The target is an Hpt domain-containing protein from Ekhidna: MEKIDFTYLEVLSEDDDEFKNEFIATFEETYLSLVKKMREELEAGDMENLSKSAHQLKPSAKMIHLRCGDTLEELQYDPNKATKEIIEDINAQCEDALKQLKDWQAK

The starting design is a 66-residue minibinder: MPGLKKAFKAMKEAAGAIEDPEALLEKAQSLIDEFLEKYEFTEDEIKDLYYFADFLYERKKDKNAD

Predicted complex (target, then binder):
């Protein structure tokens, strides 16, 4: 389980609780939507759109420094490497990150 | 990190002022270039600035789709 370094996020959200809440809501909506898309695109063999979906999720993962940010970049440029196991690992990292973000939000 | 804090603030202000996602991305990237000339940043800080620009772009696109 990867722990988020909140020092950076505190700088980003300083004096802006509305932005903090919007960031977390946006992260949740984005990863749920794009993981769902990537699952469907893999099943359909739609590698062009899988590449686009990975590209769209990458900024969210990179902003909080998740390891799957590198995985998403690899899928962006080489979507044929995608497997169900890889996509589910991305989902697991995002799901765990969301729990950490919500715990941080409640403080 | 005074440069990083100021850069984030300027980019957040741009996001509040610019409705068009493409114009916002261009402005955010222009702001990053401006701050890179004025302040010293680590390589990781520079990467984070560009990731934030991409994040703002995607968020603006999503808001326009709502």
């Amino acid at each position: 389980m990867e722990k988020i370094d909140f020092t950076y996020l505190e700088v980003l959200s300083e004096d802006d609780d509305e932005f903090k809440n919007e960031f977390i809501a946006t992260f949740e909506e984005t990863y749920l939507s794009l993981v769902k898309k990537m699952r469907e695109e893999l099943e359909a063999g739609d590698m062009e759109n899988l590449s686009k979906s990975a590209h769209q999720l990458k900024p969210s993962a990179k902003m909080i420094h998740l390891r799957c940010g590198d995985t998403l970049e690899e899928l962006q440029y080489d979507p044929n490497k995608a497997t169900k196991e890889i996509i589910e690992d991305i989902n697991a990292q995002c799901e765990d990150a969301l729990k950490q973000l919500k715990d941080w939000q409640a403080k | 990190m005074p440069g990083l804090k100021k850069a984030f603030k300027a980019m957040k202000e741009a996001a509040g002022a610019i409705e068009d996602p493409e114009a916002l991305l261009e402005k955010a990237q222009s702001l990053i270039d401006e701050f890179l000339e004025k302040y010293e940043f680590t390589e990781d800080e520079i990467k984070d600035l560009y990731y934030f620009a991409d994040f703002l772009y995607e968020r603006k696109k999503d808001k326009n789709a709502d």

The site is mostly helical. The target's Tyr8, Val11, Leu12, Phe19, Phe23, Pro59 and Met63 form a largely hydrophobic surface, bordered by polar residues such as Glu14, Asp16, Glu22 and Gln56. The binder meets it with helices 1 and 3. Every structure and outcome here is a computer prediction, with nothing measured at the bench. Each mutant makes one substitution in the baseline, the best binder design up to that point, and is compared with it.

## Mutant 1: position 58

Q: What happens when we change glutamate 58 to phenylalanine, on the binder's helix 3?

A: Computed binding goes up sharply, and this mutant becomes the baseline. Glutamate rests against the target's Gln56 alone, whereas the ring also reaches His55 and Pro59, a patch that seems to suit a broad, nonpolar face. Contacts shift elsewhere too: the binder's Leu4 picks up the target's Tyr8, for example, while the binder's Phe8 replaces Phe55 against the target's Met63.

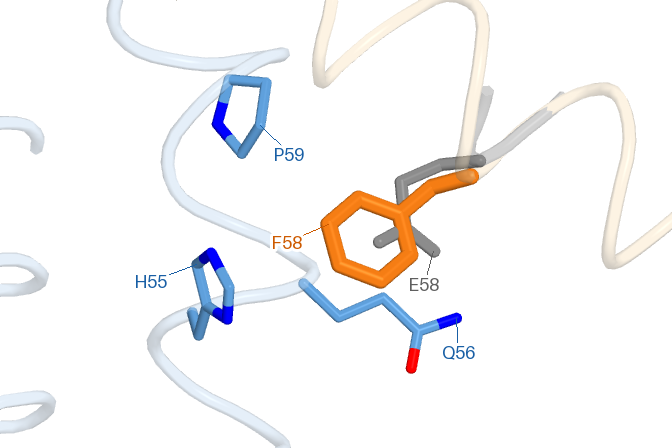
Glutamate 58 to phenylalanine, with the old side chain gray, the new one orange, and the target's His55, Gln56 and Pro59 blue. Each close-up shows one of several predicted models, with close polar atoms joined by dashes; some don't hold up in repeat predictions, and the text doesn't count them.

## Mutant 2: position 45

Q: Does shortening glutamate 45 to aspartate, early in helix 3, make a difference?

A: The mutant ranks lower, so glutamate stays. Both side chains are negative and only graze the target's Tyr8, so the contacts do not explain the drop.

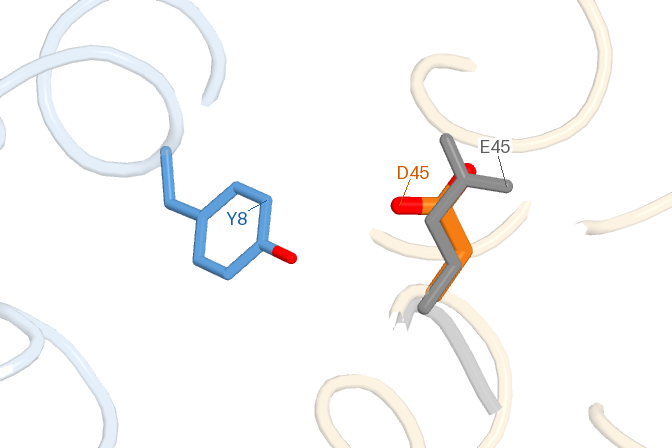
Glutamate 45 to aspartate, beside the target's Tyr8.

## Mutant 3: position 62

Q: What if we reverse a charge at the far end of helix 3, changing aspartate 62 to arginine?

A: This ranks higher and is carried forward. Aspartate hydrogen-bonds to the target's Gln56; arginine instead lies against Glu29 and Thr30. A plausible reason for the gain is that the binder no longer brings a negative charge into the neighborhood of the acidic Glu29.

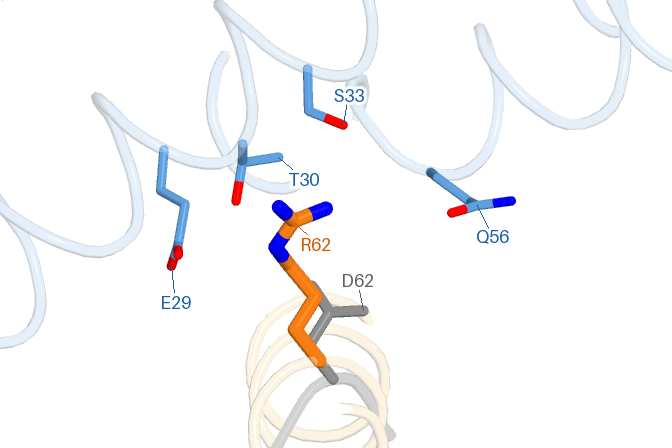
Aspartate 62 to arginine, among the target's Glu29, Thr30, Ser33 and Gln56.

## Mutant 4: position 48

Q: How does the design respond to changing aspartate 48 to isoleucine, also on helix 3?

A: Computed binding goes up, and Ile48 joins the baseline. Aspartate hydrogen-bonds to the target's Tyr8 and His65. Isoleucine cannot, but it nestles against both and adds Met63, suggesting that this spot prefers nonpolar bulk. Among other shifts, the binder's Asp44 now hydrogen-bonds to Tyr8, and its Tyr51 loses a hydrogen bond to the target's Glu73.

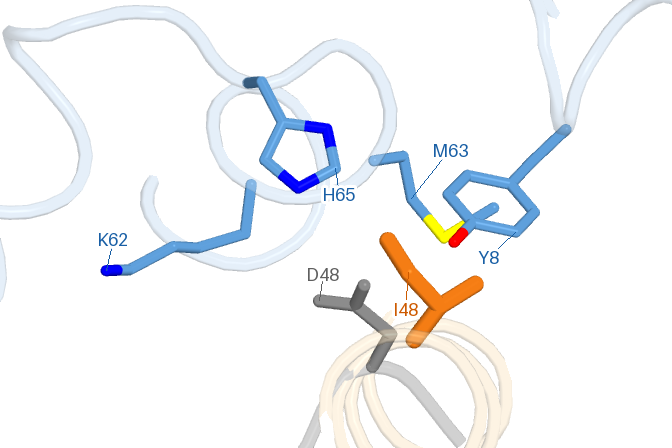
Aspartate 48 to isoleucine, with the target's Tyr8, Lys62, Met63 and His65.

## Mutant 5: position 48

Q: And if we change isoleucine 48 to methionine, which is unbranched and more flexible?

A: The ranking hardly moves, and Ile48 remains. Methionine keeps contact with the target's Tyr8 and Met63 but lets go of His65. Hydrophobic character appears to count for more here than exact shape.

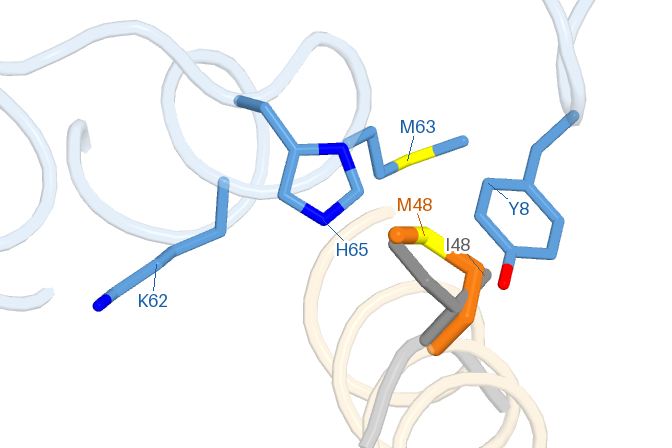
Isoleucine 48 to methionine, near the target's Tyr8, Lys62, Met63 and His65.

## Mutant 6: position 59

Q: What follows from changing arginine 59 to glutamine, a neutral residue, on helix 3?

A: Computed binding stays about level, and the baseline keeps arginine. Arginine forms a salt bridge with the target's Glu22 and touches Thr26; glutamine gives up Glu22 and hydrogen-bonds to Thr26. The new bond may compensate, or the salt bridge may be worth little.

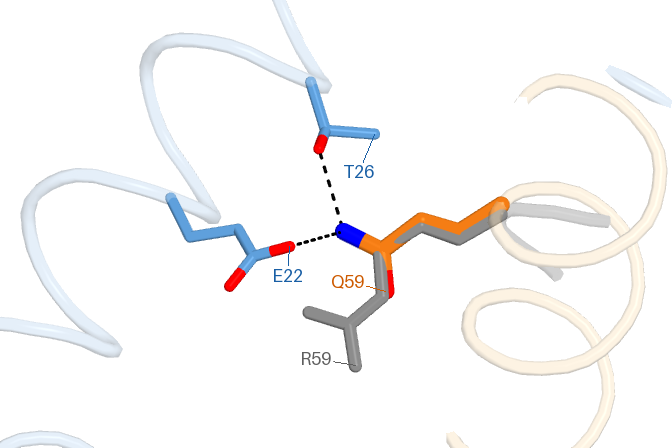
Arginine 59 to glutamine, beside the target's Glu22 and Thr26.

## Mutant 7: position 55

Q: Suppose we enlarge phenylalanine 55 to tryptophan, in the middle of helix 3. What then?

A: The two rank about equally, so Phe55 stays. Phenylalanine sits on the target's Phe23 and Thr26, and tryptophan extends that footprint to Phe19, Pro59 and Ser60, while the binder's Arg59 loses touch with Thr26. Covering more of the target need not raise predicted binding.

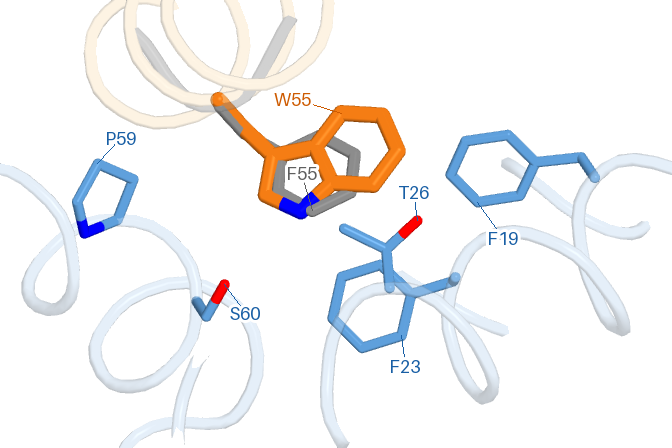
Phenylalanine 55 to tryptophan, with the target's Phe19, Phe23, Thr26, Pro59 and Ser60.

## Mutant 8: position 51

Q: One helical turn earlier, what comes of changing tyrosine 51 to glutamine?

A: There is little change in rank, and tyrosine is retained. Either residue leans on the target's Lys62, so that contact evidently needs no ring. Farther along, the binder's Arg62 gains a hydrogen bond to the target's Thr30.

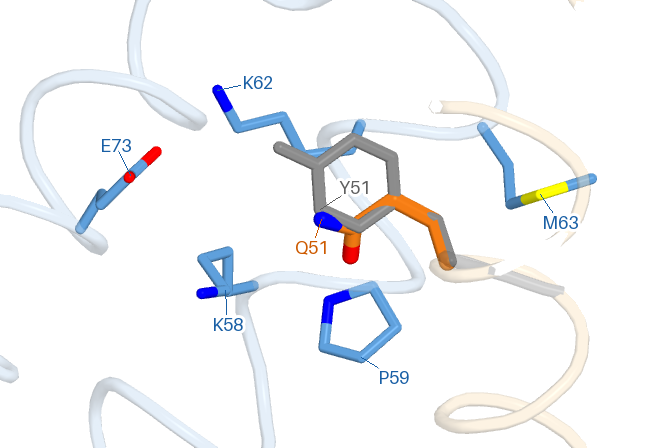
Tyrosine 51 to glutamine, near the target's Lys58, Pro59, Lys62, Met63 and Glu73.

## Mutant 9: position 57

Q: Where does a change of tyrosine 57 to lysine, again on helix 3, leave us?

A: About where we were in computed binding, with the same baseline. Neither side chain makes a lasting contact with the target, which probably explains the indifference. The binder's Arg62 also loses its salt bridge to the target's Glu29, at no evident cost.

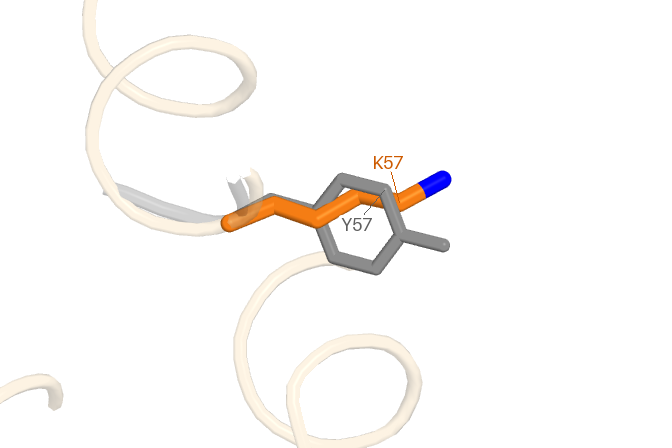
Tyrosine 57 to lysine, with no target residue near enough to draw.

## Mutant 10: position 58

Q: What do you expect from changing phenylalanine 58 to glutamine?

A: The mutant ranks far lower and is set aside. Glutamine loses the target's His55 and Pro59 and touches only Gln56, just as the original glutamate does. Since both polar residues fare poorly, charged or not, the advantage of phenylalanine likely comes from the ring's packing rather than simply from removing a charge.

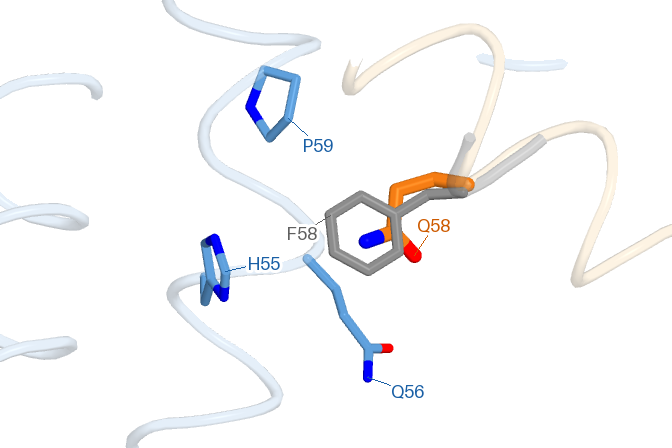
Phenylalanine 58 to glutamine, facing the target's His55, Gln56 and Pro59.

## Mutant 11: position 55

Q: How does the matching substitution, phenylalanine 55 to glutamine, fare?

A: Computed binding goes down steeply, and Phe55 is kept. The mutant cannot be placed reliably on the target, so its contacts are unknown. Phenylalanine and tryptophan both cover the target's Phe23 and Thr26, and we can infer that this surface needs a large, mostly nonpolar partner.

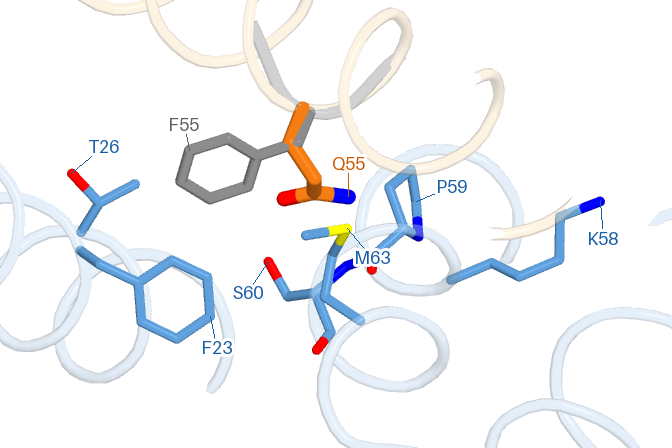
Phenylalanine 55 to glutamine, overlaid on the baseline's pose, with target residues including Phe23, Thr26, Pro59 and Met63.

## Mutant 12: position 12

Q: Turning to helix 1, what is the effect of changing lysine 12 to histidine?

A: It ranks far below the baseline, which keeps lysine. Lysine forms a salt bridge with the target's Asp16, hydrogen-bonds to the backbone of Leu12, and lies along Leu12 and Phe19. Histidine retains only Phe19 and adds a hydrogen bond to Glu22. Being shorter and mostly uncharged, it probably cannot stand in for lysine's positive tip.

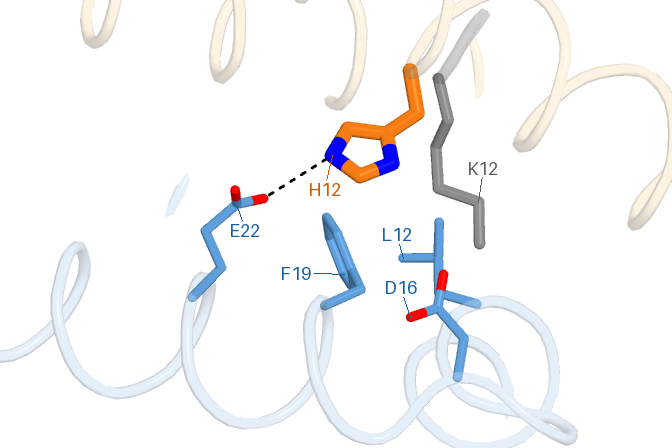
Lysine 12 to histidine, among the target's Leu12, Asp16, Phe19 and Glu22.

## Mutant 13: position 62

Q: Back on helix 3, what if we change arginine 62 to threonine?

A: Computed binding is essentially unchanged, and arginine remains. Threonine trades the salt bridge with the target's Glu29 for a hydrogen bond to Gln56. Aspartate also bonds to Gln56, yet ranks below arginine in the earlier comparison, so avoiding a negative charge seems to matter more than supplying a positive one.

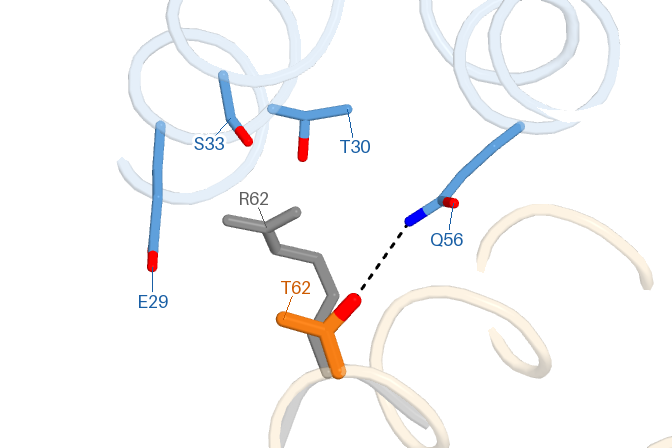
Arginine 62 to threonine, with the target's Glu29, Thr30, Ser33 and Gln56.

## Mutant 14: position 51

Q: Does changing tyrosine 51 to aspartate, a small acidic residue, move the ranking?

A: Not appreciably, and the baseline stands. Like tyrosine, aspartate touches the target's Lys62, but no salt bridge appears despite the opposite charges. With aromatic, neutral and acidic residues ranking alike, this position looks permissive.

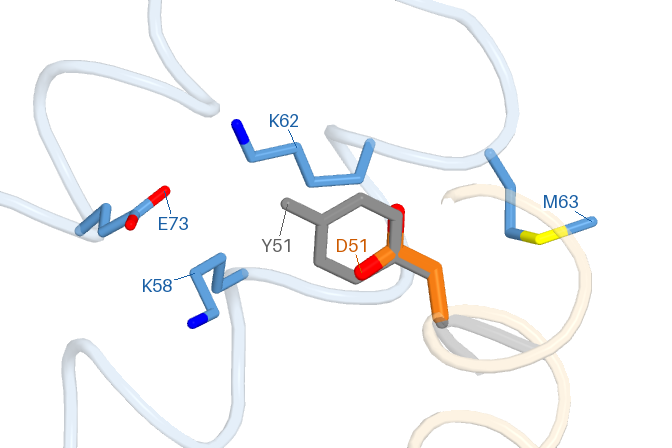
Tyrosine 51 to aspartate, near the target's Lys58, Lys62, Met63 and Glu73.

## Mutant 15: position 52

Q: Next door, what does adding a hydroxyl do, when we change phenylalanine 52 to tyrosine?

A: The mutant roughly ties with the baseline and is not adopted. Both rings press against the target's Leu12 and Met63, though tyrosine loses Phe19. The shared aromatic packing is apparently enough.

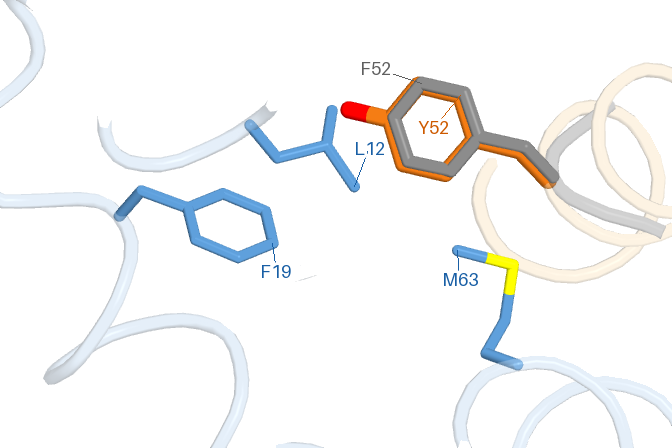
Phenylalanine 52 to tyrosine, beside the target's Leu12, Phe19 and Met63.

## Mutant 16: position 12

Q: What about changing lysine 12 to tyrosine, on helix 1?

A: Computed binding goes down, so lysine stays. Like histidine, tyrosine touches the target's Phe19 and hydrogen-bonds to Glu22, but forfeits the Asp16 salt bridge and the bond to the Leu12 backbone. Both rings fall short with the same losses, which points to those polar interactions as the likely cause.

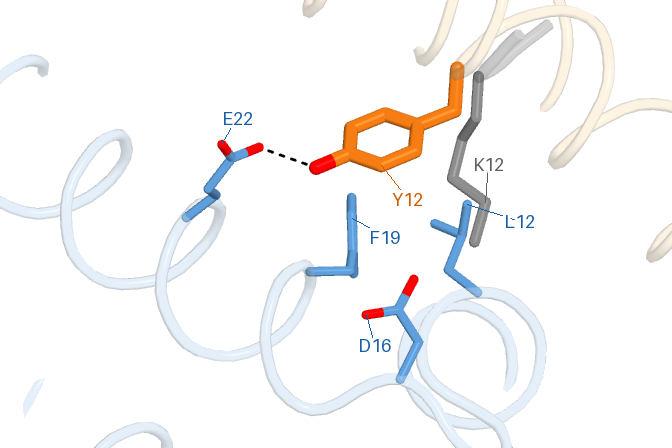
Lysine 12 to tyrosine, with the target's Leu12, Asp16, Phe19 and Glu22.

## The design and its target

The best design overall is mutant 4, which ranks far higher than the start. It combines glutamate 58 to phenylalanine, aspartate 62 to arginine and aspartate 48 to isoleucine, and its interface is predicted with confidence.

Its sequence is: MPGLKKAFKAMKEAAGAIEDPEALLEKAQSLIDEFLEKYEFTEDEIKILYYFADFLYFRKKRKNAD

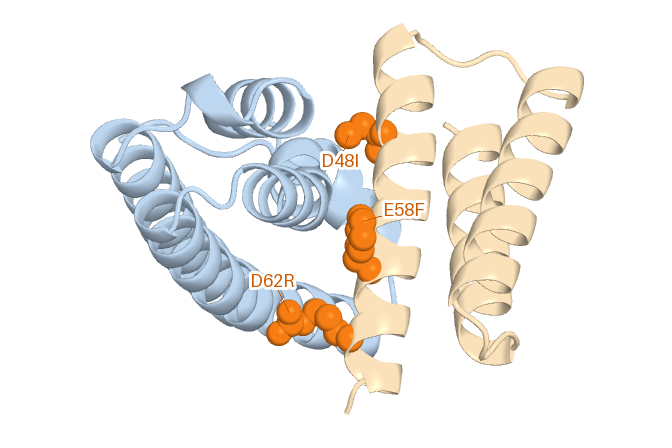
The whole final complex, with the target pale blue, the binder pale orange, and side chains that differ from the start as orange spheres.

What does this target want from a binder? The predictions favor a hydrophobic face on helix 3: phenylalanine at position 58 for the target's His55, Gln56 and Pro59; phenylalanine or tryptophan at 55 for Phe23 and Thr26; and isoleucine or methionine at 48 for Tyr8 and Met63. At 52, phenylalanine and tyrosine serve about equally against Leu12 and Met63. On helix 1, they favor lysine at 12, reaching the target's Asp16 and the backbone of its Leu12. Binder positions 51, 57 and 59 tolerate the substitutions tried.

The choices to avoid, by these predictions, are glutamine at 55, glutamine or glutamate at 58 and histidine at 12, followed by tyrosine at 12 and aspartate at 45, 48 or 62.